The target is a DUF2240 family protein from Halobacteria.

Target sequence: MSDAFDPDELAGVIDLFGALTPTELESALGELAFKRGESVDPDAVTAAVDDAVASYAVVRYRDGDRTLLAPGPAAFPTLPPNAEDLPHILDVPDREIDHNAGVTAVADRLGADAATAIDAGDTAAIRRLLDVTYDVEVWSDAAAVDDIRDRLDTALAGE

Starting minibinder: PPDIFGIWQQIIEAVRALAQARKDGDEDAIEELKELIEELEEEYEEAKQERIEWKAERRREDRRERRGR

Co-folded model of the target and the binder:
């Protein structure tokens, strides 16, 4: 992932509003790029969001008929240069995150990723997911990670 | 572990307040909020490092406990 789409910066820009739709995030990144004399490739934004969700820096969840993005458990959110101006520029409401929907989305993804990594014997993925379980534990008491962590540890010890 | 999410939320609130102060032309508030944000960002960087160290220690402890089983 390029430095222009650092997942911690994505999380930071999103959290400035609480949550953003993918289209709103693209607009925000477009404004920041414009200030640098650059433009934003929508396909690159989509790929960066997918990568950030896969790394648990961003959470993607459904809010009625739309998709919202929120900061994820593995992020250390940060603001890219000039991001502090965005609330003044964009006509996007401050949103309250649906914490329960976010926790469910993270838990579901973590279970699926753990199963995939264990089935593949993917030691690097197992170690990465173990690290994520500690981020999730701090992020939310509601996310029960003990069983997943035990499964990951057992798989790693079998190596 | 340090409450990095709490510190981050204070930064976000200060950034939003700064945006409003600029809109209002409140130069005293602008200056105060910039100073507050700098202080919070320093605290945040320290908390990030402490969280990274906490995770590494927790992982080492969990590994030691599993070896003892």
């Amino acid at each position: 992932m390029s430095d222009a789409f650092d997942p911690d910066e994505l999380a930071g820009v999103i959290d400035l509003f609480g949550a953003l739709t993918p289209t709103e995030l693209e607009s925000a990144l477009g404004e920041l790029a414009f200030k640098r004399g650059e433009s934003v490739d929508p396909d690159a934004v989509t790929a960066a969001v997918d990568d950030a969700v896969a790394s648990y820096a961003v959470v993607r969840y459904r809010d009625g008929d739309r998709t919202l993005l929120a900061p994820g458990p593995a992020a250390f959110p940060t603001l890219p240069p000039n991001a502090e101006d965005l609330p003044h520029i964009l006509d996007v409401p401050d949103r309250e995150i649906d914490h329960n929907a976010g926790v469910t989305a993270v838990a579901d993804r973590l279970g699926a990723d753990a199963a995939t990594a264990i089935d593949a014997g993917d030691t690097a993925a197992i170690r990465r997911l173990l690290d994520v379980t500690y981020d999730v534990e701090v992020w939310s008491d509601a996310a029960a990670v003990d069983d997943i962590r035990d499964r990951l540890d057992t798989a790693l010890a079998g190596e | 572990p340090p409450d990095i999410f709490g510190i981050w939320q204070q930064i976000i609130e200060a950034v939003r307040a700064l945006a409003q102060a600029r809109k209002d032309g409140d130069e005293d508030a602008i200056e105060e909020l910039k100073e507050l944000i700098e202080e919070l960002e320093e605290e945040y960087e320290e908390a990030k490092q402490e969280r990274i160290e906490w995770k590494a220690e927790r992982r080492r402890e969990d590994r030691r406990e599993r070896r003892g089983r």

Nothing was tested in a lab, so all the structures and effects on binding below are model predictions.

## Design 1

V15->N + R16->W + Y44->R was predicted to be detrimental to binding relative to the starting binder, the initial reference. N15 kept touching the target's L79 but let go of E84, while W16 traded a hydrogen bond to the target's L16 backbone for packing. R44 preserved the bond to the target's P77 backbone. Polar asparagine may be a poor neighbor for L79, but no edit was tested alone.

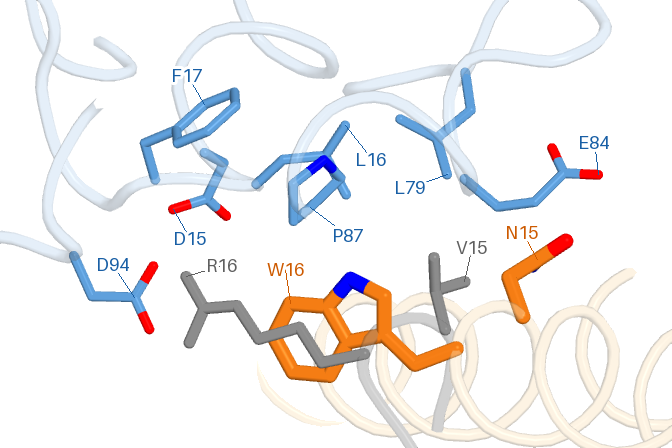
Binder edits R16->W and V15->N near the target's L16, L79 and E84, with old side chains gray, new ones orange and target residues blue. Throughout, dashed lines are the polar contacts of just the one model drawn; the discussion ignores those that don't recur across predictions.

## Design 2

The A19->G variant looked like a better binder in the prediction and became the reference. A19, in the first helix, had only grazed the target's E84 and H88. Without its methyl group, the backbones of binder G19 and Q20 hydrogen-bonded to H88, and binder L18 settled against E84. Glycine usually costs helix stability, but here it probably allowed a closer approach.

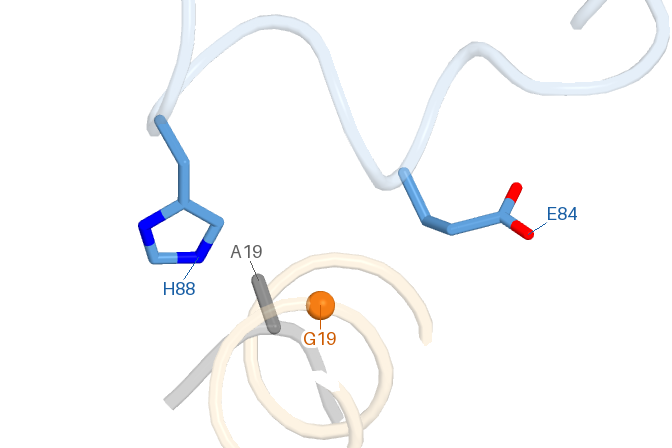
Binder edit A19->G beside the target's E84 and H88.

## Design 3

Predicted binding after F5->N + R58->E + D62->S was worse than that of the reference. N5 gave up the packing against the target's V138 and W139. E58 lost the salt bridge to the target's E137, and S62 switched from its Y134 to D153. The binder's backbone bonds to H88 also disappeared. Adding negative charge beside an acidic surface is a plausible culprit, though unproven.

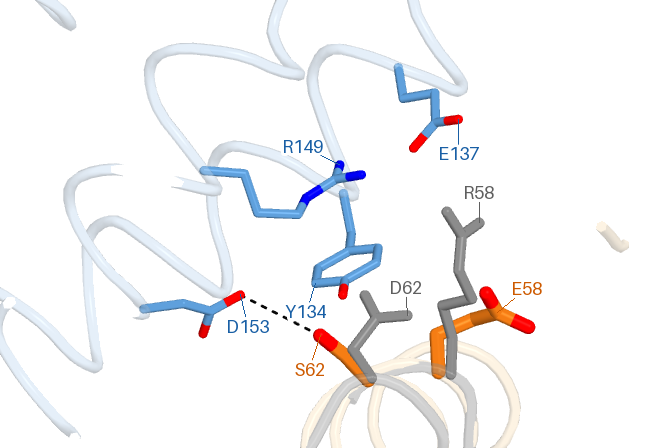
Binder edits R58->E and D62->S with the target's Y134, E137, R149 and D153.

## Design 4

Carrying L18->I, the binder was expected to attach less firmly. Leucine had rested on the target's E84, whereas isoleucine made no lasting contact, and binder Q20 lost its backbone bond to H88. Since the two are isomers, shape probably mattered: isoleucine branches right next to the backbone.

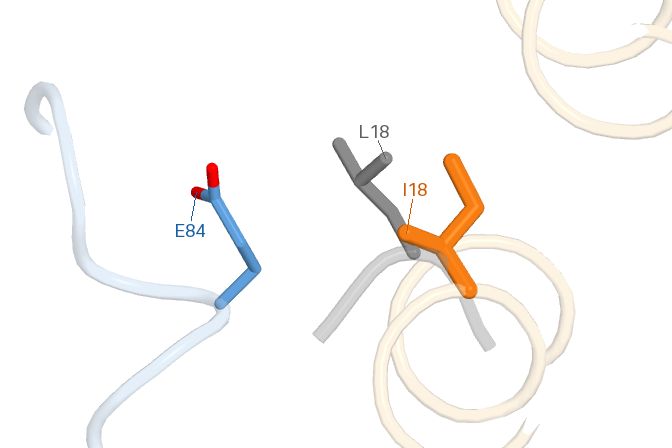
Binder edit L18->I beside the target's E84.

## Design 5

With F5->R + E41->Y + R51->Y, the modelled association was favored over the reference, and all three edits were carried forward. In the second helix, Y41 hydrogen-bonded to the target's L79 backbone, where glutamate had made no stable contact. Y51 kept the packing on the target's F76, added V138, and replaced a salt bridge to D135 with a hydrogen bond. R5 held onto the target's W139 but not V138. Tyrosine's ring and hydroxyl seem suited to these partly greasy, partly polar spots, although the credit cannot be divided.

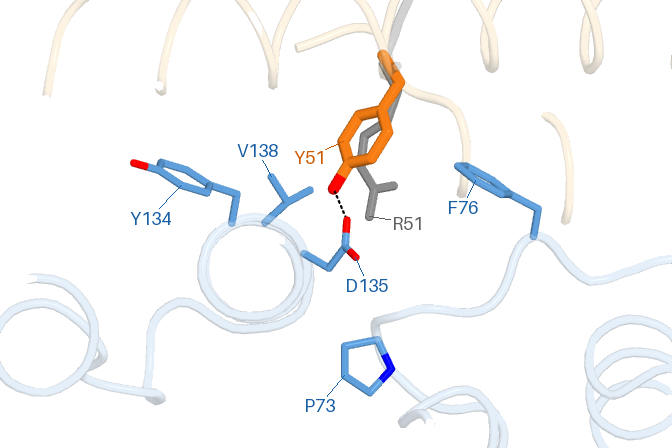
Binder edit R51->Y among the target's F76, D135 and V138.

## Design 6

W8->V was predicted to be neutral for binding, so the reference stayed. Tryptophan had covered the target's G12, P77, T78 and L79 and hydrogen-bonded to D15; valine reached only P77. New contacts may have compensated, including a salt bridge from binder R5 to the target's D15 and packing of binder Y44 on F76.

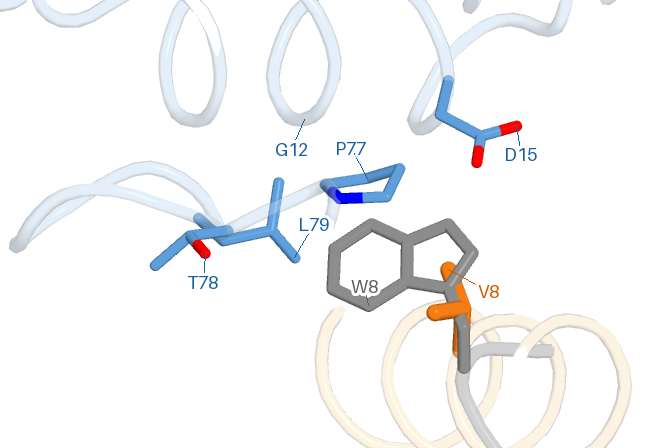
Binder edit W8->V with the target's G12, D15, P77, T78 and L79.

## Design 7

The D62->T variant looked neither better nor worse than the reference in the model. Threonine retained the hydrogen bond to the target's Y134, though not the packing against it. A negative charge was apparently unnecessary here.

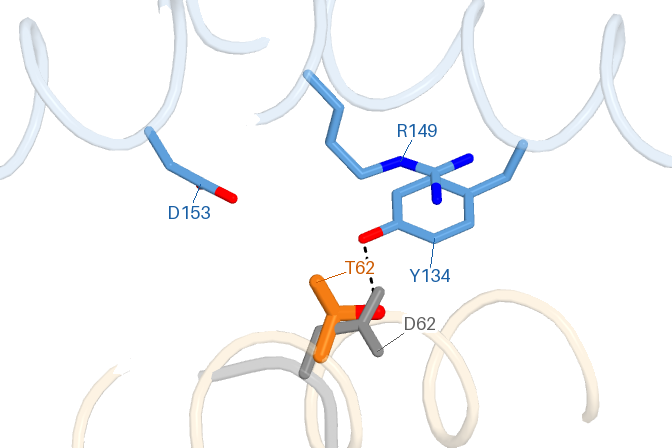
Binder edit D62->T near the target's Y134, R149 and D153.

## Design 8

Computed binding after R5->K was on par with the reference. Lysine did not maintain arginine's packing on the target's W139, and binder Q9 lost its hydrogen bond to the target's D15. Neither contact seemed to contribute much.

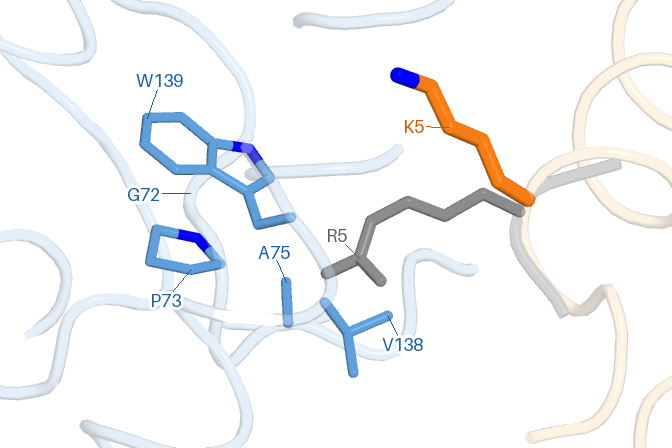
Binder edit R5->K near the target's V138 and W139.

## Design 9

Carrying W8->M + Y51->V + K55->R, the binder was predicted to hold on less firmly. M8 touched only the target's P77 and L79. V51 kept F76 but lost V138 and the bond to D135, while R55 bridged to D135 but no longer to D131. Since shrinking binder position 8 had been tolerated, positions 51 and 55 are the likelier suspects.

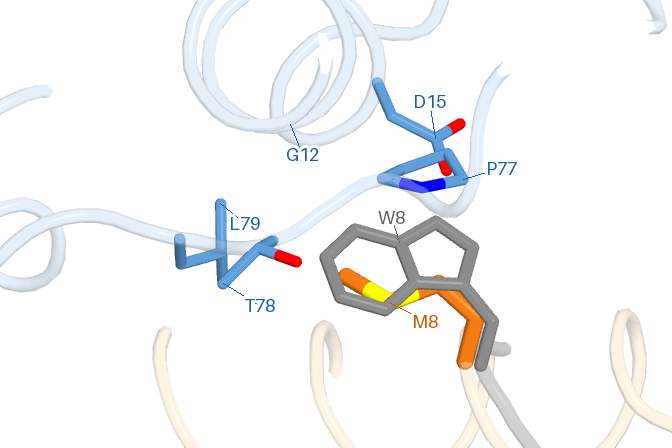
Binder edit W8->M with the target's G12, D15, P77, T78 and L79.

## Design 10

With R22->K + R59->A + R66->G, the predicted association matched the reference. K22 preserved the salt bridges to the target's E84 and D85, and even A59 still touched Y134. G66 abandoned the bridges to the target's D150 and D153, perhaps cheaply because exposed ion pairs compete with water.

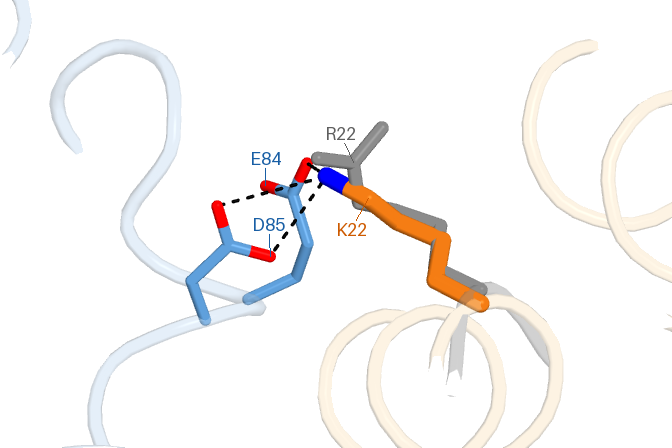
Binder edit R22->K facing the target's E84 and D85.

## Design 11

L18->F was predicted to be neutral. Phenylalanine lay against the target's E84 as leucine had, although binder R22 stopped packing there. Unlike isoleucine, both branch farther from the backbone, which may be what this position prefers.

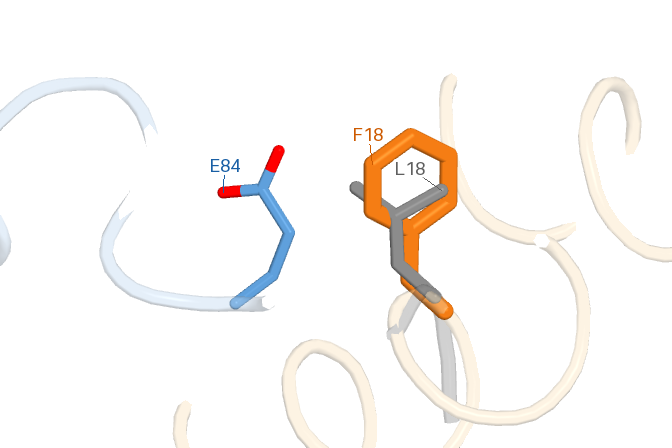
Binder edit L18->F beside the target's E84.

## Design 12

The P1->W + R22->K + R59->K variant looked equivalent to the reference in the model. At the binder's tip, W1 packed on the target's V138, which proline had only brushed. K22 again paired with the target's E84 and D85, and K59 added a salt bridge to D131. The extra contacts brought no evident gain.

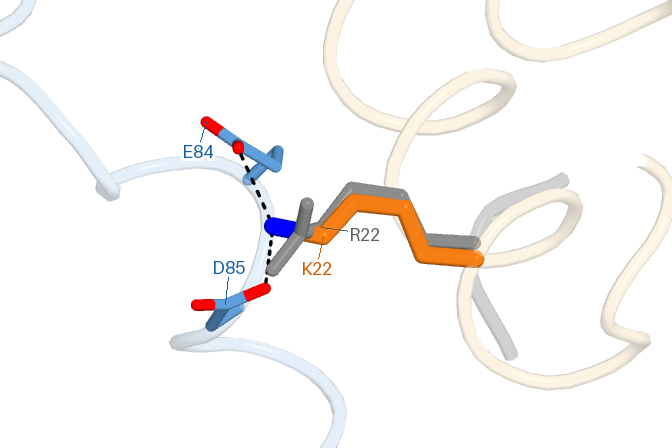
Binder edit R22->K with the target's E84 and D85.

## Design 13

Predicted binding after Y51->G + R59->L + R63->M was far worse than that of the reference. G51 lost all of tyrosine's contacts with the target's F76, V138 and D135. L59 still packed on the target's Y134, and M63 just grazed D153, where arginine had no stable partner. Position 51 is the likeliest cause, as glycine would both leave a gap and loosen the helix.

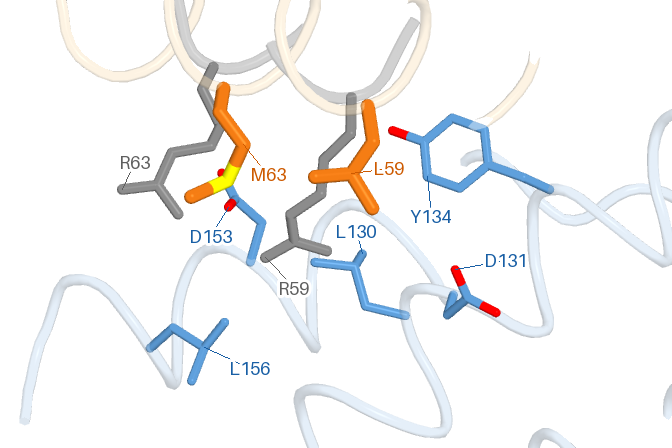
Binder edits R59->L and R63->M near the target's D131, Y134 and D153.

## Design 14

Carrying R5->A + R58->K + R66->K, the binder was expected to attach about as firmly as the reference. A5 left the target's W139. K58 stayed on Y134, shedding both a salt bridge to E137 and an unfavorable closeness to the target's R149, changes that may have cancelled. K66 kept the bridge to D153 but not D150.

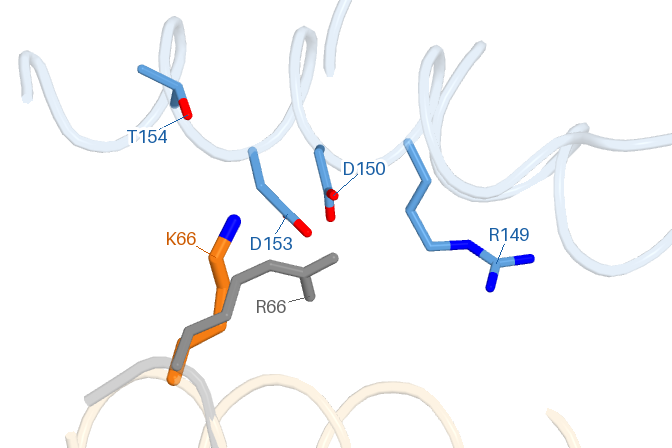
Binder edit R66->K near the target's D150 and D153.

## Design 15

For R5->Y + Q9->Y + R58->S, the computed association was on par with the reference. Y5 covered the target's V138 as well as W139, and Y9 added packing to its hydrogen bond with D15. S58 still touched the target's Y134 but lacked the E137 bridge, so that bridge looked dispensable once more.

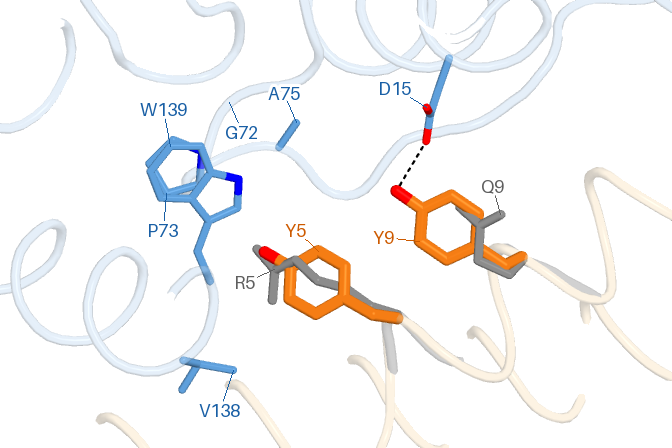
Binder edits R5->Y and Q9->Y with the target's D15, V138 and W139.

## Design 16

Applied to the reference, Q20->L was predicted to be neutral. Leucine packed on the target's H88, which glutamine had only skimmed, while binder Q9 lost its bond to the target's D15. More hydrophobic contact at H88 offered no apparent net benefit.

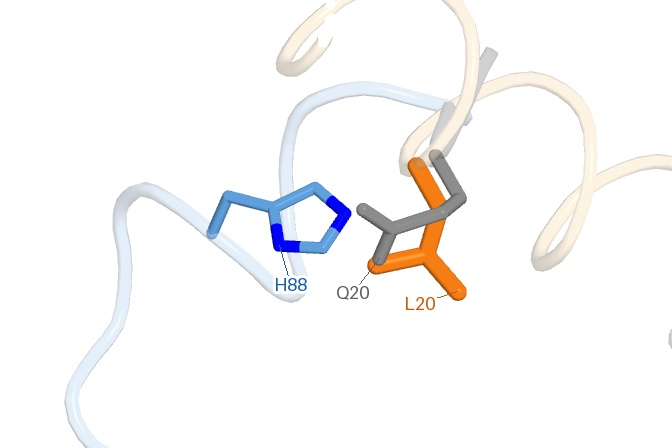
Binder edit Q20->L beside the target's H88.

## Design 17

The Y44->V variant looked like a worse binder in the prediction. Tyrosine had hydrogen-bonded to the target's P77 backbone; valine, short and without a side-chain donor, made no lasting contact. This suggests that reaching that loop matters, though the bond alone had not rescued design 1, where arginine kept it.

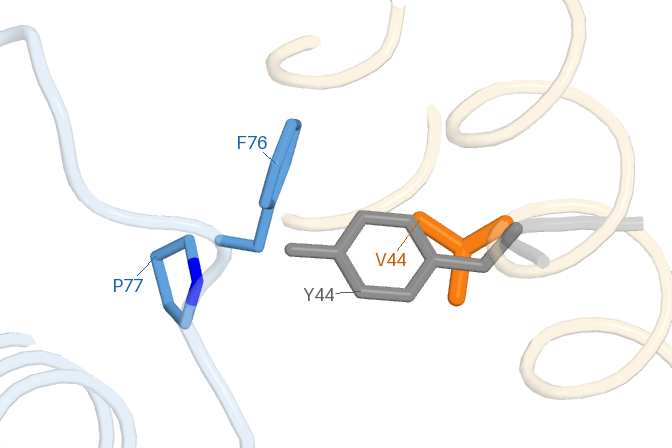
Binder edit Y44->V near the target's F76 and P77.

## Design 18

Modelled binding after I12->T + L18->Y + Y44->H was far worse than that of the reference. H44 hardly reached the target's P77 and lost the backbone bond. T12 still touched the target's L16 and added D15, but put a polar group where a hydrophobic one had been. Y18 stayed on E84, while binder R22 lost its salt bridge to it. Losing Y44 probably contributed, but the other edits may have deepened the drop.

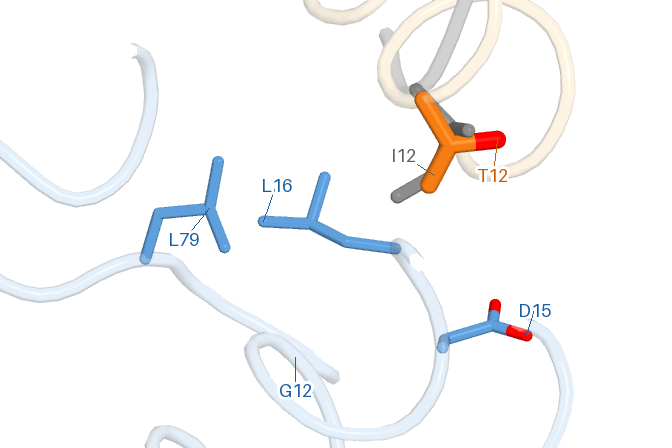
Binder edit I12->T among the target's G12, D15, L16 and L79.

## Design 19

Carrying R66->G alone, the binder was predicted to attach with equal firmness. Its salt bridges to the target's D150 and D153 vanished, supporting the hint from design 10 that this end of the second helix added little.

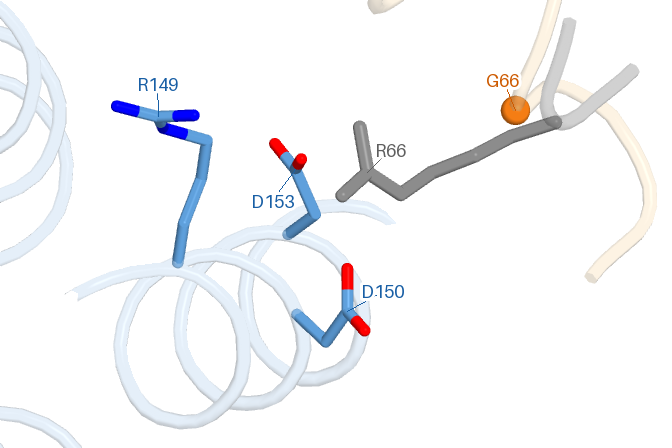
Binder edit R66->G near the target's R149, D150 and D153.

## What the predictions favor

The best overall was design 5, carrying F5->R + A19->G + E41->Y + R51->Y and predicted to bind far better than the start.

Final sequence: PPDIRGIWQQIIEAVRALGQARKDGDEDAIEELKELIEELYEEYEEAKQEYIEWKAERRREDRRERRGR

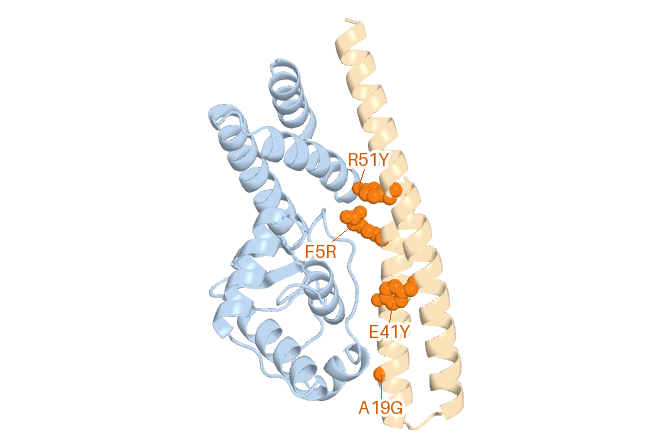
The final complex, with the target pale blue, the binder pale orange and side chains that differ from the start as orange spheres.

The predictions favor long side chains that combine packing with hydrogen bonding along the target's F76 to L79 loop and the neighboring D135 and V138. Tyrosine suited binder positions 41, 44 and 51, although only 44 was tested alone. Near the target's E84 and H88, they favor glycine at binder position 19 and leucine or phenylalanine at 18. Positive charge at 22 complemented the target's E84 and D85, though it was never removed.

Binder positions 5, 8, 20, 58, 59, 62 and 66 tolerated substitutions, and extra contacts at the edges brought no predicted gain. The edits to avoid are isoleucine at 18 and short side chains at 44 and probably 51. On weaker evidence from combined edits, the predictions also favor keeping 12 and 15 hydrophobic and keeping acidic residues out of 58.